# Design review of a nanobody against Thermus thermophilus CutA

Target, the divalent-cation tolerance protein CutA: MEEVVLITVPSEEVARTIAKALVEERLAACVNIVPGLTSIYRWQGEVVEDQELLLLVKTTTHAFPKLKERVKALHPYTVPEIVALPIAEGNREYLDWLRENTG

Starting nanobody: EVQLLESGGGEVQPGGSLRLSCAASGFTFSSYTMSWYRQAPGKQREWVSVILAAGDINYAESVKGRFTISRDNAKNTLYLQMSSLRAEDTAVYYCAKLEGEQRRSTYYWGQGTLVTVKP

Predicted complex (target, then binder):
């Protein structure tokens, strides 16, 4: 039901713009923007290193399809990292707040 | 070739206004995210505002309510209307184009235009 969605973004303006849209449109209850992400990956046959930011998006399974499409529309990458992890357990009152502010 | 040319900088008193322009060429202007950044002497370049290709707009907290970003796709021009200017807004302002690829992005920068807010 409740999920944390991991999204990597290239810059602060992209991070803040996506986070703002998701919360304003109630596709997420909260987004944490975590700077200082070092990403190492293969690109065109080479191993490359970039600095990125991580979004920790608190949302629900029900909101995820629209959240994903909205993120794809805003994200500069054509294949953005959007990965949902189910919340197995949590503080009940926090999870209630999460559900009340999503949808 | 991507070219970005900023103009409209100058000296202004505190509380004053300026409008910056960025003339863009060498790409389909309407298809790309455009941003303003600034760099004060001895400081790192910092983000000011963004307008996405999809039309979404955002601002750094320090300029929210005082600066307005806009674009004119017919003229291939990005604007930054600055009002209620403060001494801390003194900086070289840069226009930037964000080009997204499959898994990464590249920024293209203009030469910058100087804004000085005199105390």
């Amino acid at each position: 039901m409740e999920e944390v969605v991991l999204i990597t973004v290239p810059s602060e303006e992209v991070a803040r713009t996506i986070a703002k849209a998701l919360v304003e449109e109630r596709l997420a209850a909260c987004v944490n923007i975590v700077p200082g992400l070092t990403s190492i990956y293969r690109w065109q046959g080479e191993v490359v290193e970039d600095q990125e930011l991580l979004l920790l998006v608190k949302t629900t399974t029900h909101a995820f399809p629209k959240l994903k499409e909205r993120v794809k529309a805003l994200h500069p990458y054509t294949v953005p990292e959007i990965v949902a992890l189910p919340i197995a357990e949590g503080n009940r009152e926090y999870l209630d707040w999460l559900r009340e502010n999503t949808g | 070739e991507v070219q970005l040319l900023e103009s409209g900088g100058g000296e202004v008193q505190p509380g004053g206004s300026l409008r910056l322009s960025c003339a863009a060429s060498g790409f389909t202007f309407s298809s790309y995210t455009m941003s303003w950044y600034r760099q004060a002497p001895g400081k790192q370049r910092e983000w000011v505002s963004v307008i996405l290709a999809a039309g979404d707009i955002n601002y750094a907290e320090s300029v929210k309510g005082r600066f307005t970003i806009s674009r004119d796709n017919a003229k291939n021009t990005l604007y930054l209307q600055m009002s209620s200017l403060r001494a801390e807004d003194t900086a070289v302002y840069y226009c930037a184009k964000l080009e997204g690829e499959q898994r990464r992005s590249t920024y293209y920068w203009g030469q910058g235009t100087l804004v000085t807010v005199k105390p």

The site on CutA combined a helical surface (E13, V14, T17, A73, L74), strand residues (Y41, W43, D50, E52), and loops carrying P10 and P76 to E81. In the starting design, the nanobody's CDR2 and framework residues Y37 and W47 met the helices, while CDR3 mainly covered the loops and strands. Residues are numbered sequentially along each chain, without an antibody numbering scheme.

All structures and binding effects described here were computed, and none has been checked by experiment. Each mutant was compared with its parent, the best design at that point.

## T33I and R103H

The pair T33I and R103H was predicted to impair binding. In the parent, CDR3 residue R103 lay against target Y41 and W43 and formed a salt bridge with E52, whereas T33 in CDR1 had no consistent partner. The mutant could not be placed reliably on CutA. Losing the salt bridge may have mattered, but the cost could not be assigned to either edit, and neither was kept.

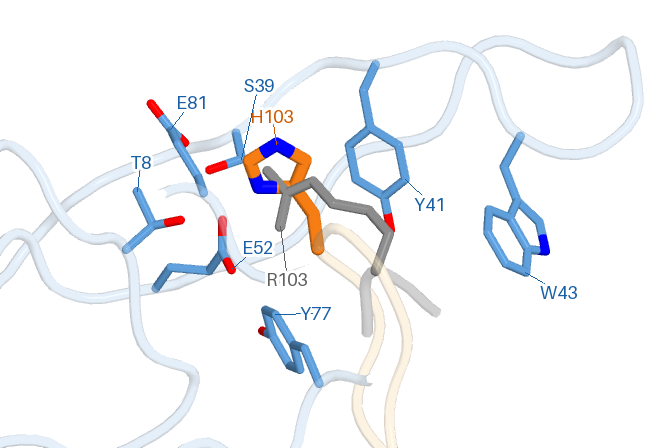
R103H near target Y41, W43 and E52, with the old side chain in gray, the new one in orange and target residues in blue. The close-ups each come from a single predicted structure, whose polar contacts are dashed; some don't hold up in repeat predictions, and the text doesn't count them.

## G100L and R103T

The mutant carrying G100L and R103T scored far below the parent. Its binding mode was uncertain. Binder G100 had only grazed target P76, so leucine may have crowded or reshaped CDR3. Threonine at binder position 103 also lacked the length and charge with which arginine had reached target E52. Both edits were dropped.

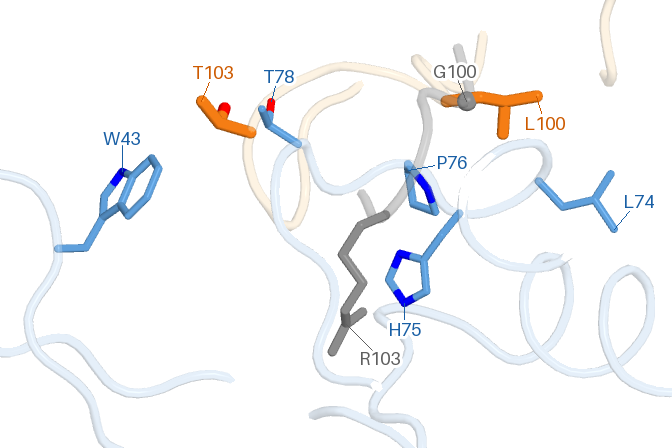
G100L and R103T with target W43, P76 and T78, the parent superimposed on the new pose.

## S35A and L52V

Together, S35A and L52V were predicted to be highly damaging, and were discarded. L52 in CDR2 had rested on target T17 and L74, while S35 in CDR1 only brushed target E13. No dependable complex emerged. The shorter valine may have left a gap against the helices, although a structural role for the serine could not be excluded.

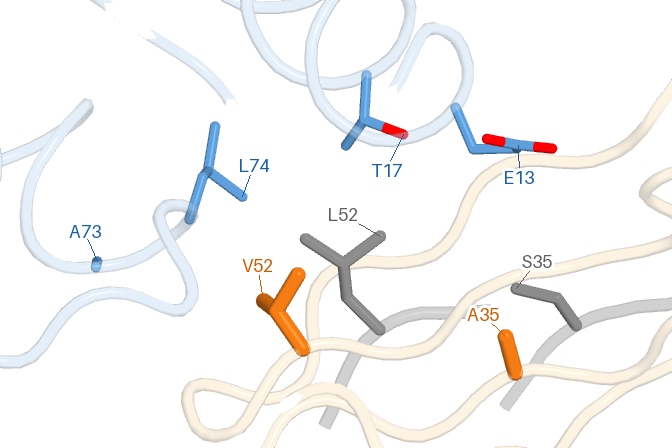
S35A and L52V beside target E13, T17, A73 and L74.

## I57E and Y107R

Combining I57E with Y107R was computed to be strongly unfavorable, so the parent stayed. Binder Y107 had packed against target S11 and E13 and hydrogen-bonded to both, whereas binder I57 made marginal contact with target K20. Although the new charges looked complementary to K20 and E13, modeling gave no convincing arrangement. Loss of the tyrosine's fit was one possible cause.

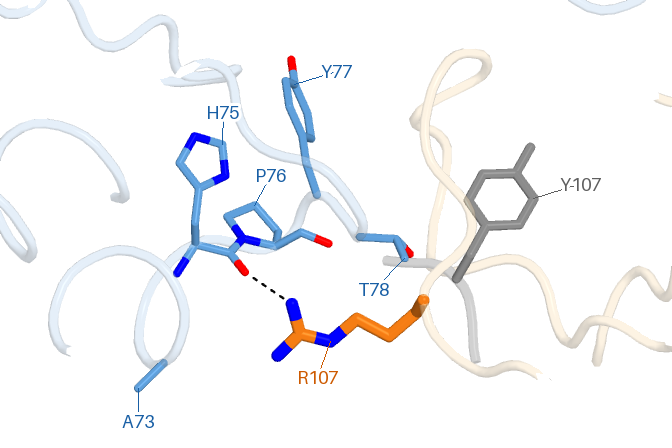
Y107R with target A73, P76 and Y77, the parent overlaid on the new pose.

## V50K and E101A

V50K with E101A was predicted to be tolerated, with no gain. The nanobody, however, sat differently on CutA. Binder V50 had contacted target E13, but K50 lay near the like-charged target K72. Binder E101 had touched target W43 and made a main-chain hydrogen bond with T78, while A101 contacted target Y41 and W43. Because the pose had changed, the result said little about either edit in the original one. Neither was adopted.

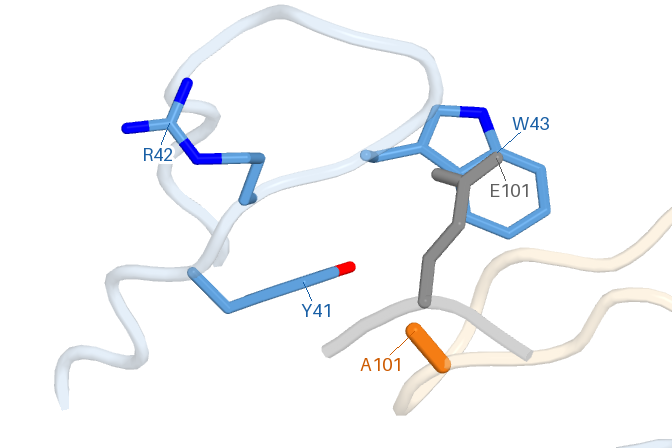
E101A near target Y41, R42 and W43, with the parent aligned to the new pose.

## R103H and S105Y

R103H and S105Y together were predicted to improve binding greatly, and this mutant became the parent. Binder S105 had contacted only target P10. The tyrosine extended across P10, D50 and Y77 and hydrogen-bonded to the backbone of target Q51. Binder H103 gave up arginine's salt bridge and its contact with target W43, but stayed against Y41, hydrogen-bonded to E52 and gained a backbone hydrogen bond to Y77.

Nearby, binder G100 replaced E101 as the main-chain partner of target T78, and the backbone of binder R104 bonded to target Y41. On the helices, binder A54 gained contact with target A73, while some framework packing was lost. Broader aromatic packing and added hydrogen bonds plausibly outweighed the losses, though this comparison did not separate the two edits.

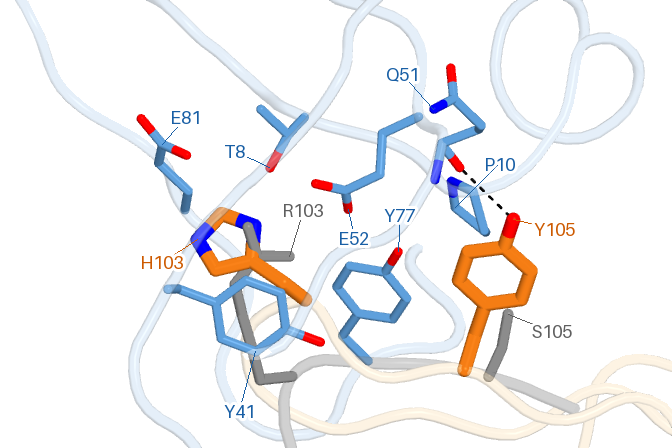
R103H and S105Y among target P10, Y41, Q51, E52 and Y77.

## A54V and E101H

The combination of A54V and E101H was predicted to destabilize the complex severely and was not retained. In the parent, binder A54 met target A73 and binder E101 met target W43. A branched valine might have fitted poorly in the CDR2 turn, or histidine might have disturbed CDR3, but without a trustworthy pose the cause remained open.

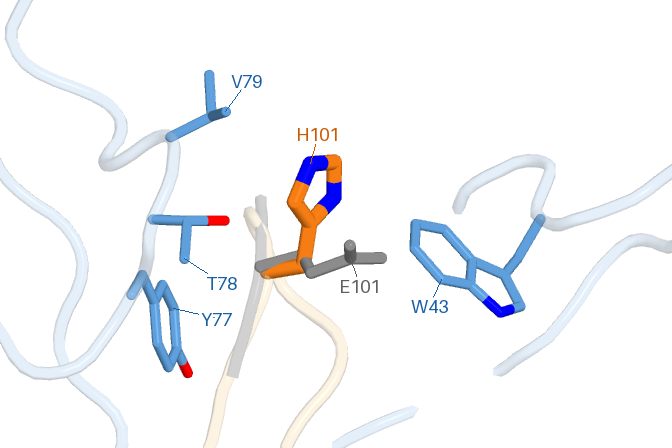
E101H beside target W43, Y77, T78 and V79.

## V50L

V50L scored about level with the parent. The longer CDR2 side chain kept its contact with target E13 and reached V14, and binder E101 gained a hydrogen bond to target W43. Meanwhile, binder L52 and A54 lost their contacts with target T17 and A73, respectively. The gains and losses appeared to cancel, and the parent was unchanged.

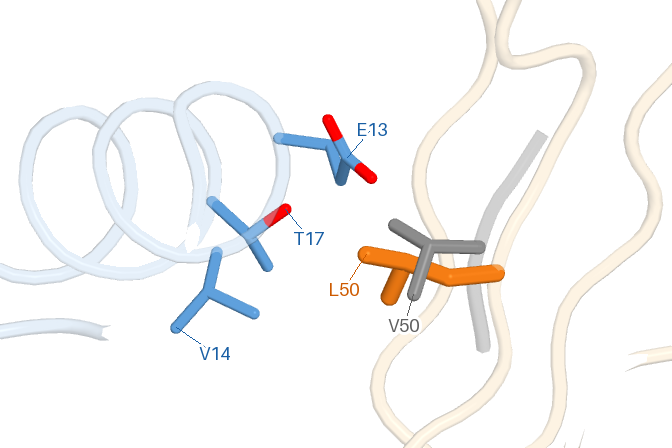
V50L with target E13, V14 and T17.

## Y105S

The reversion Y105S was predicted to impair binding. Serine only skimmed target P10 and Y77 and lacked the tyrosine's hydrogen bond to Q51. Neighboring binder R104 also lost its backbone bond to target Y41, its packing against V48 and its salt bridge with D50. This single edit isolated a contribution from Y105, which seemed both to cover the target surface and to hold the adjoining loop in place. Tyrosine was kept.

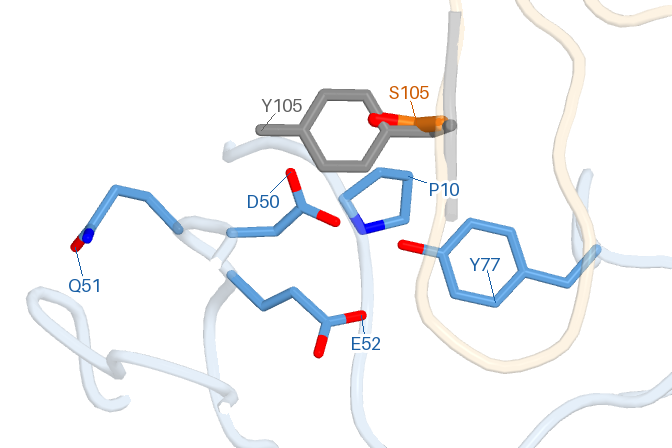
Y105S near target P10, D50, Q51 and Y77.

## E101Y and R104D

E101Y paired with R104D was computed to be roughly neutral. Binder Y101 retained contact with target W43 and added packing and main-chain hydrogen bonds with T78 and V79. Binder D104 preserved the backbone bond to target Y41 and hydrogen-bonded to W43, but put a negative charge beside target D50, where arginine had made a salt bridge. The added contacts may have offset that repulsion. Neither edit was carried forward.

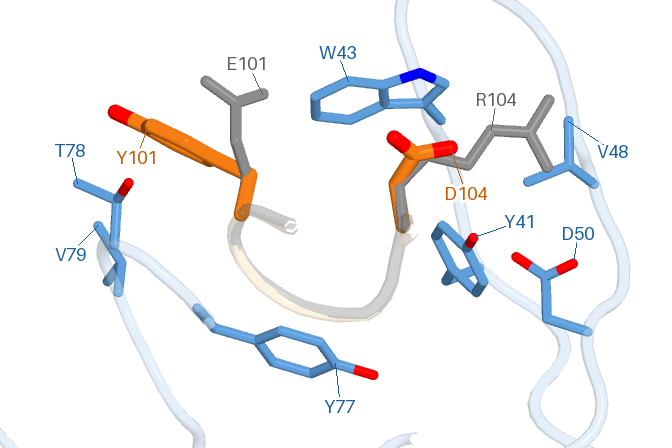
E101Y and R104D among target Y41, W43, D50, T78 and V79.

## G100A and Y105S

With G100A and Y105S, the mutant scored far below the parent and was set aside. It had no well-defined pose. The drop exceeded that from Y105S alone, suggesting an additional cost from alanine. Binder G100 had made a main-chain hydrogen bond with target T78, perhaps using a geometry that left little room for a methyl group.

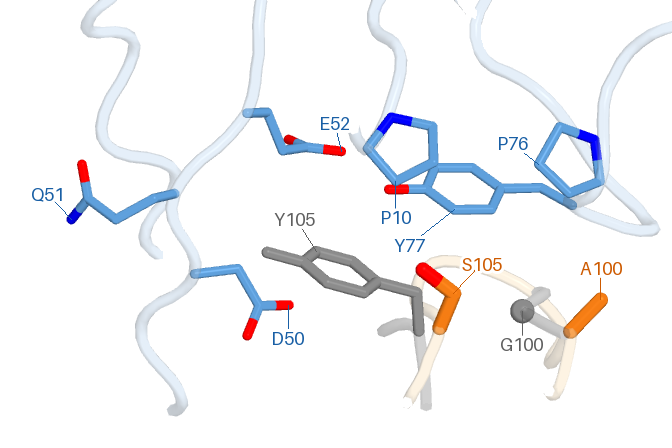
G100A and Y105S with target P10, Q51, P76 and Y77.

## T33Y

T33Y was predicted to be tolerated but offered no advantage, and was not kept. Binder T33 had lain at the edge of contact with target P76, whereas the tyrosine settled against target V14. Binder L98 and H103 gained packing, but binder V50 and A54 lost theirs with target E13 and A73. The larger CDR1 residue apparently redistributed contacts without improving the overall fit.

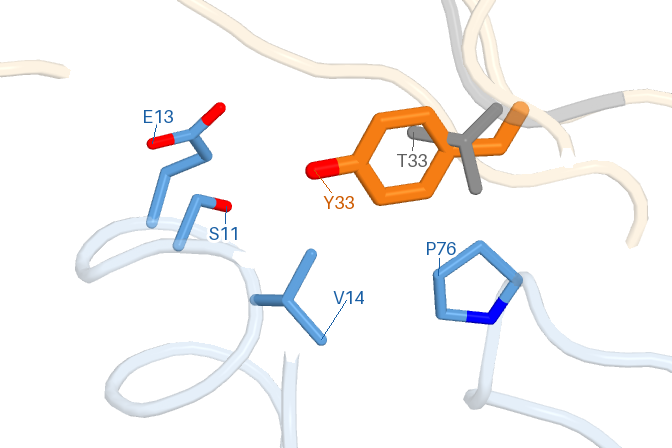
T33Y beside target S11, E13, V14 and P76.

## V50R and E101A

V50R together with E101A was predicted to be very damaging, and both were dropped. The edits replaced binder side chains that had packed against target E13 and W43, and no reliable placement was found. Arginine may have been too bulky for position 50 despite the nearby acid. As with V50K, a positive charge there brought no predicted benefit, although E101A accompanied it both times.

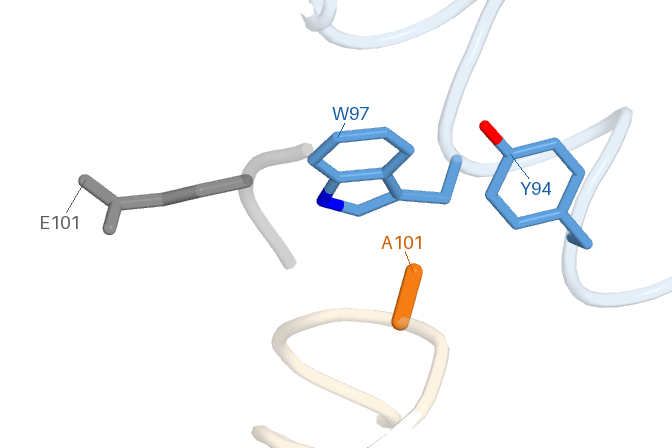
E101A with target Y94 and W97, the parent superimposed on the new pose.

## D56L

D56L was predicted to stabilize the complex and gave the new parent. Binder D56 had formed a salt bridge with target R70 and touched L74, but also sat near the negative charge of target E25. Leucine gave up both charge interactions and packed against target T17 and L74. Elsewhere, binder Y107 regained a hydrogen bond to target S11, and binder A54 eased away from target A73. Nonpolar packing and relief of repulsion seemed to be worth more here than the salt bridge.

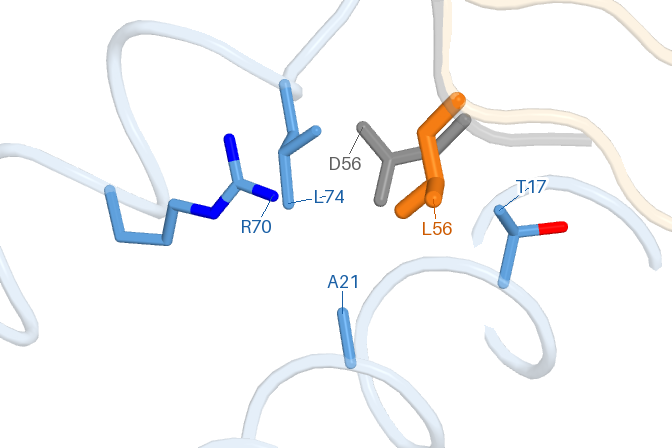
D56L among target T17, A21, R70 and L74.

## V50L and A54P

V50L combined with A54P was predicted to be advantageous, and both were kept. Binder L50 extended beyond target E13 to V14 and T17, while binder P54 packed against target A73 and L74, which alanine had scarcely reached. Binder E101 gained a main-chain bond to target V79, although binder Y107 lost its hydrogen bonds to target S11 and E13.

Proline may have stiffened the CDR2 turn while adding nonpolar surface. Since V50L had been neutral in an earlier parent, the gain could have come from proline or from cooperation among binder positions 50, 54 and 56. A54P was never examined alone.

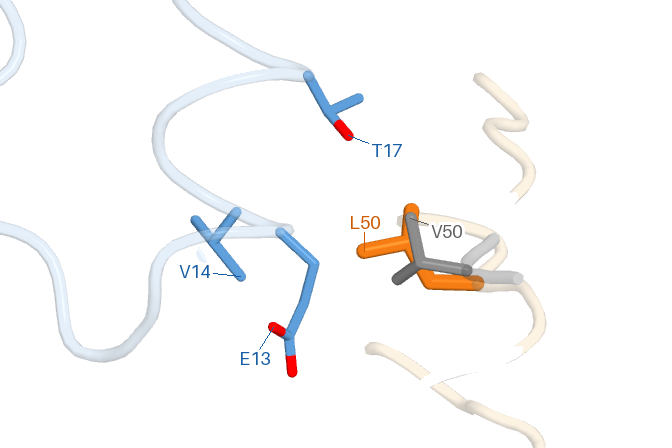
V50L beside target E13, V14 and T17.

## The design with V50L, A54P, D56L, R103H and S105Y

The best design overall carried these five edits. It scored far above the starting nanobody, and its interface was modeled with confidence.

Final sequence: EVQLLESGGGEVQPGGSLRLSCAASGFTFSSYTMSWYRQAPGKQREWVSLILAPGLINYAESVKGRFTISRDNAKNTLYLQMSSLRAEDTAVYYCAKLEGEQHRYTYYWGQGTLVTVKP

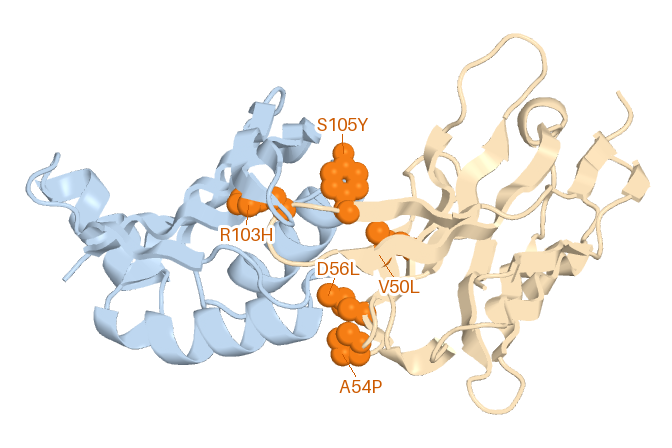
The whole final complex, with CutA in pale blue, the nanobody in pale orange and side chains that differ from the start as orange spheres.

## What CutA wants from a binder

Against the target helices, the predictions favored a nonpolar CDR2 face. Leucines at binder positions 50, 52 and 56 and proline at 54 together covered target E13, V14, T17, A73 and L74. Binder Y37 and N58 supplied hydrogen bonds to target E13 and T17.

In CDR3, the clearest preference was for tyrosine over serine at 105, lying against target P10 and Y77 and bonding to the Q51 backbone. The favored loop also placed binder H103 against target Y41 and E52, paired binder R104 with target D50, and used the main chain of binder G100 and E101 to engage target T78 and V79.

The predictions argued against serine at binder position 105 and aspartate at 56. With less certainty, because the edits came in pairs, they also discouraged replacing binder G100, shortening L52, or putting arginine at 50 or 107. Overall, they favored close packing and backbone hydrogen bonds over adding a charge to match a nearby target residue.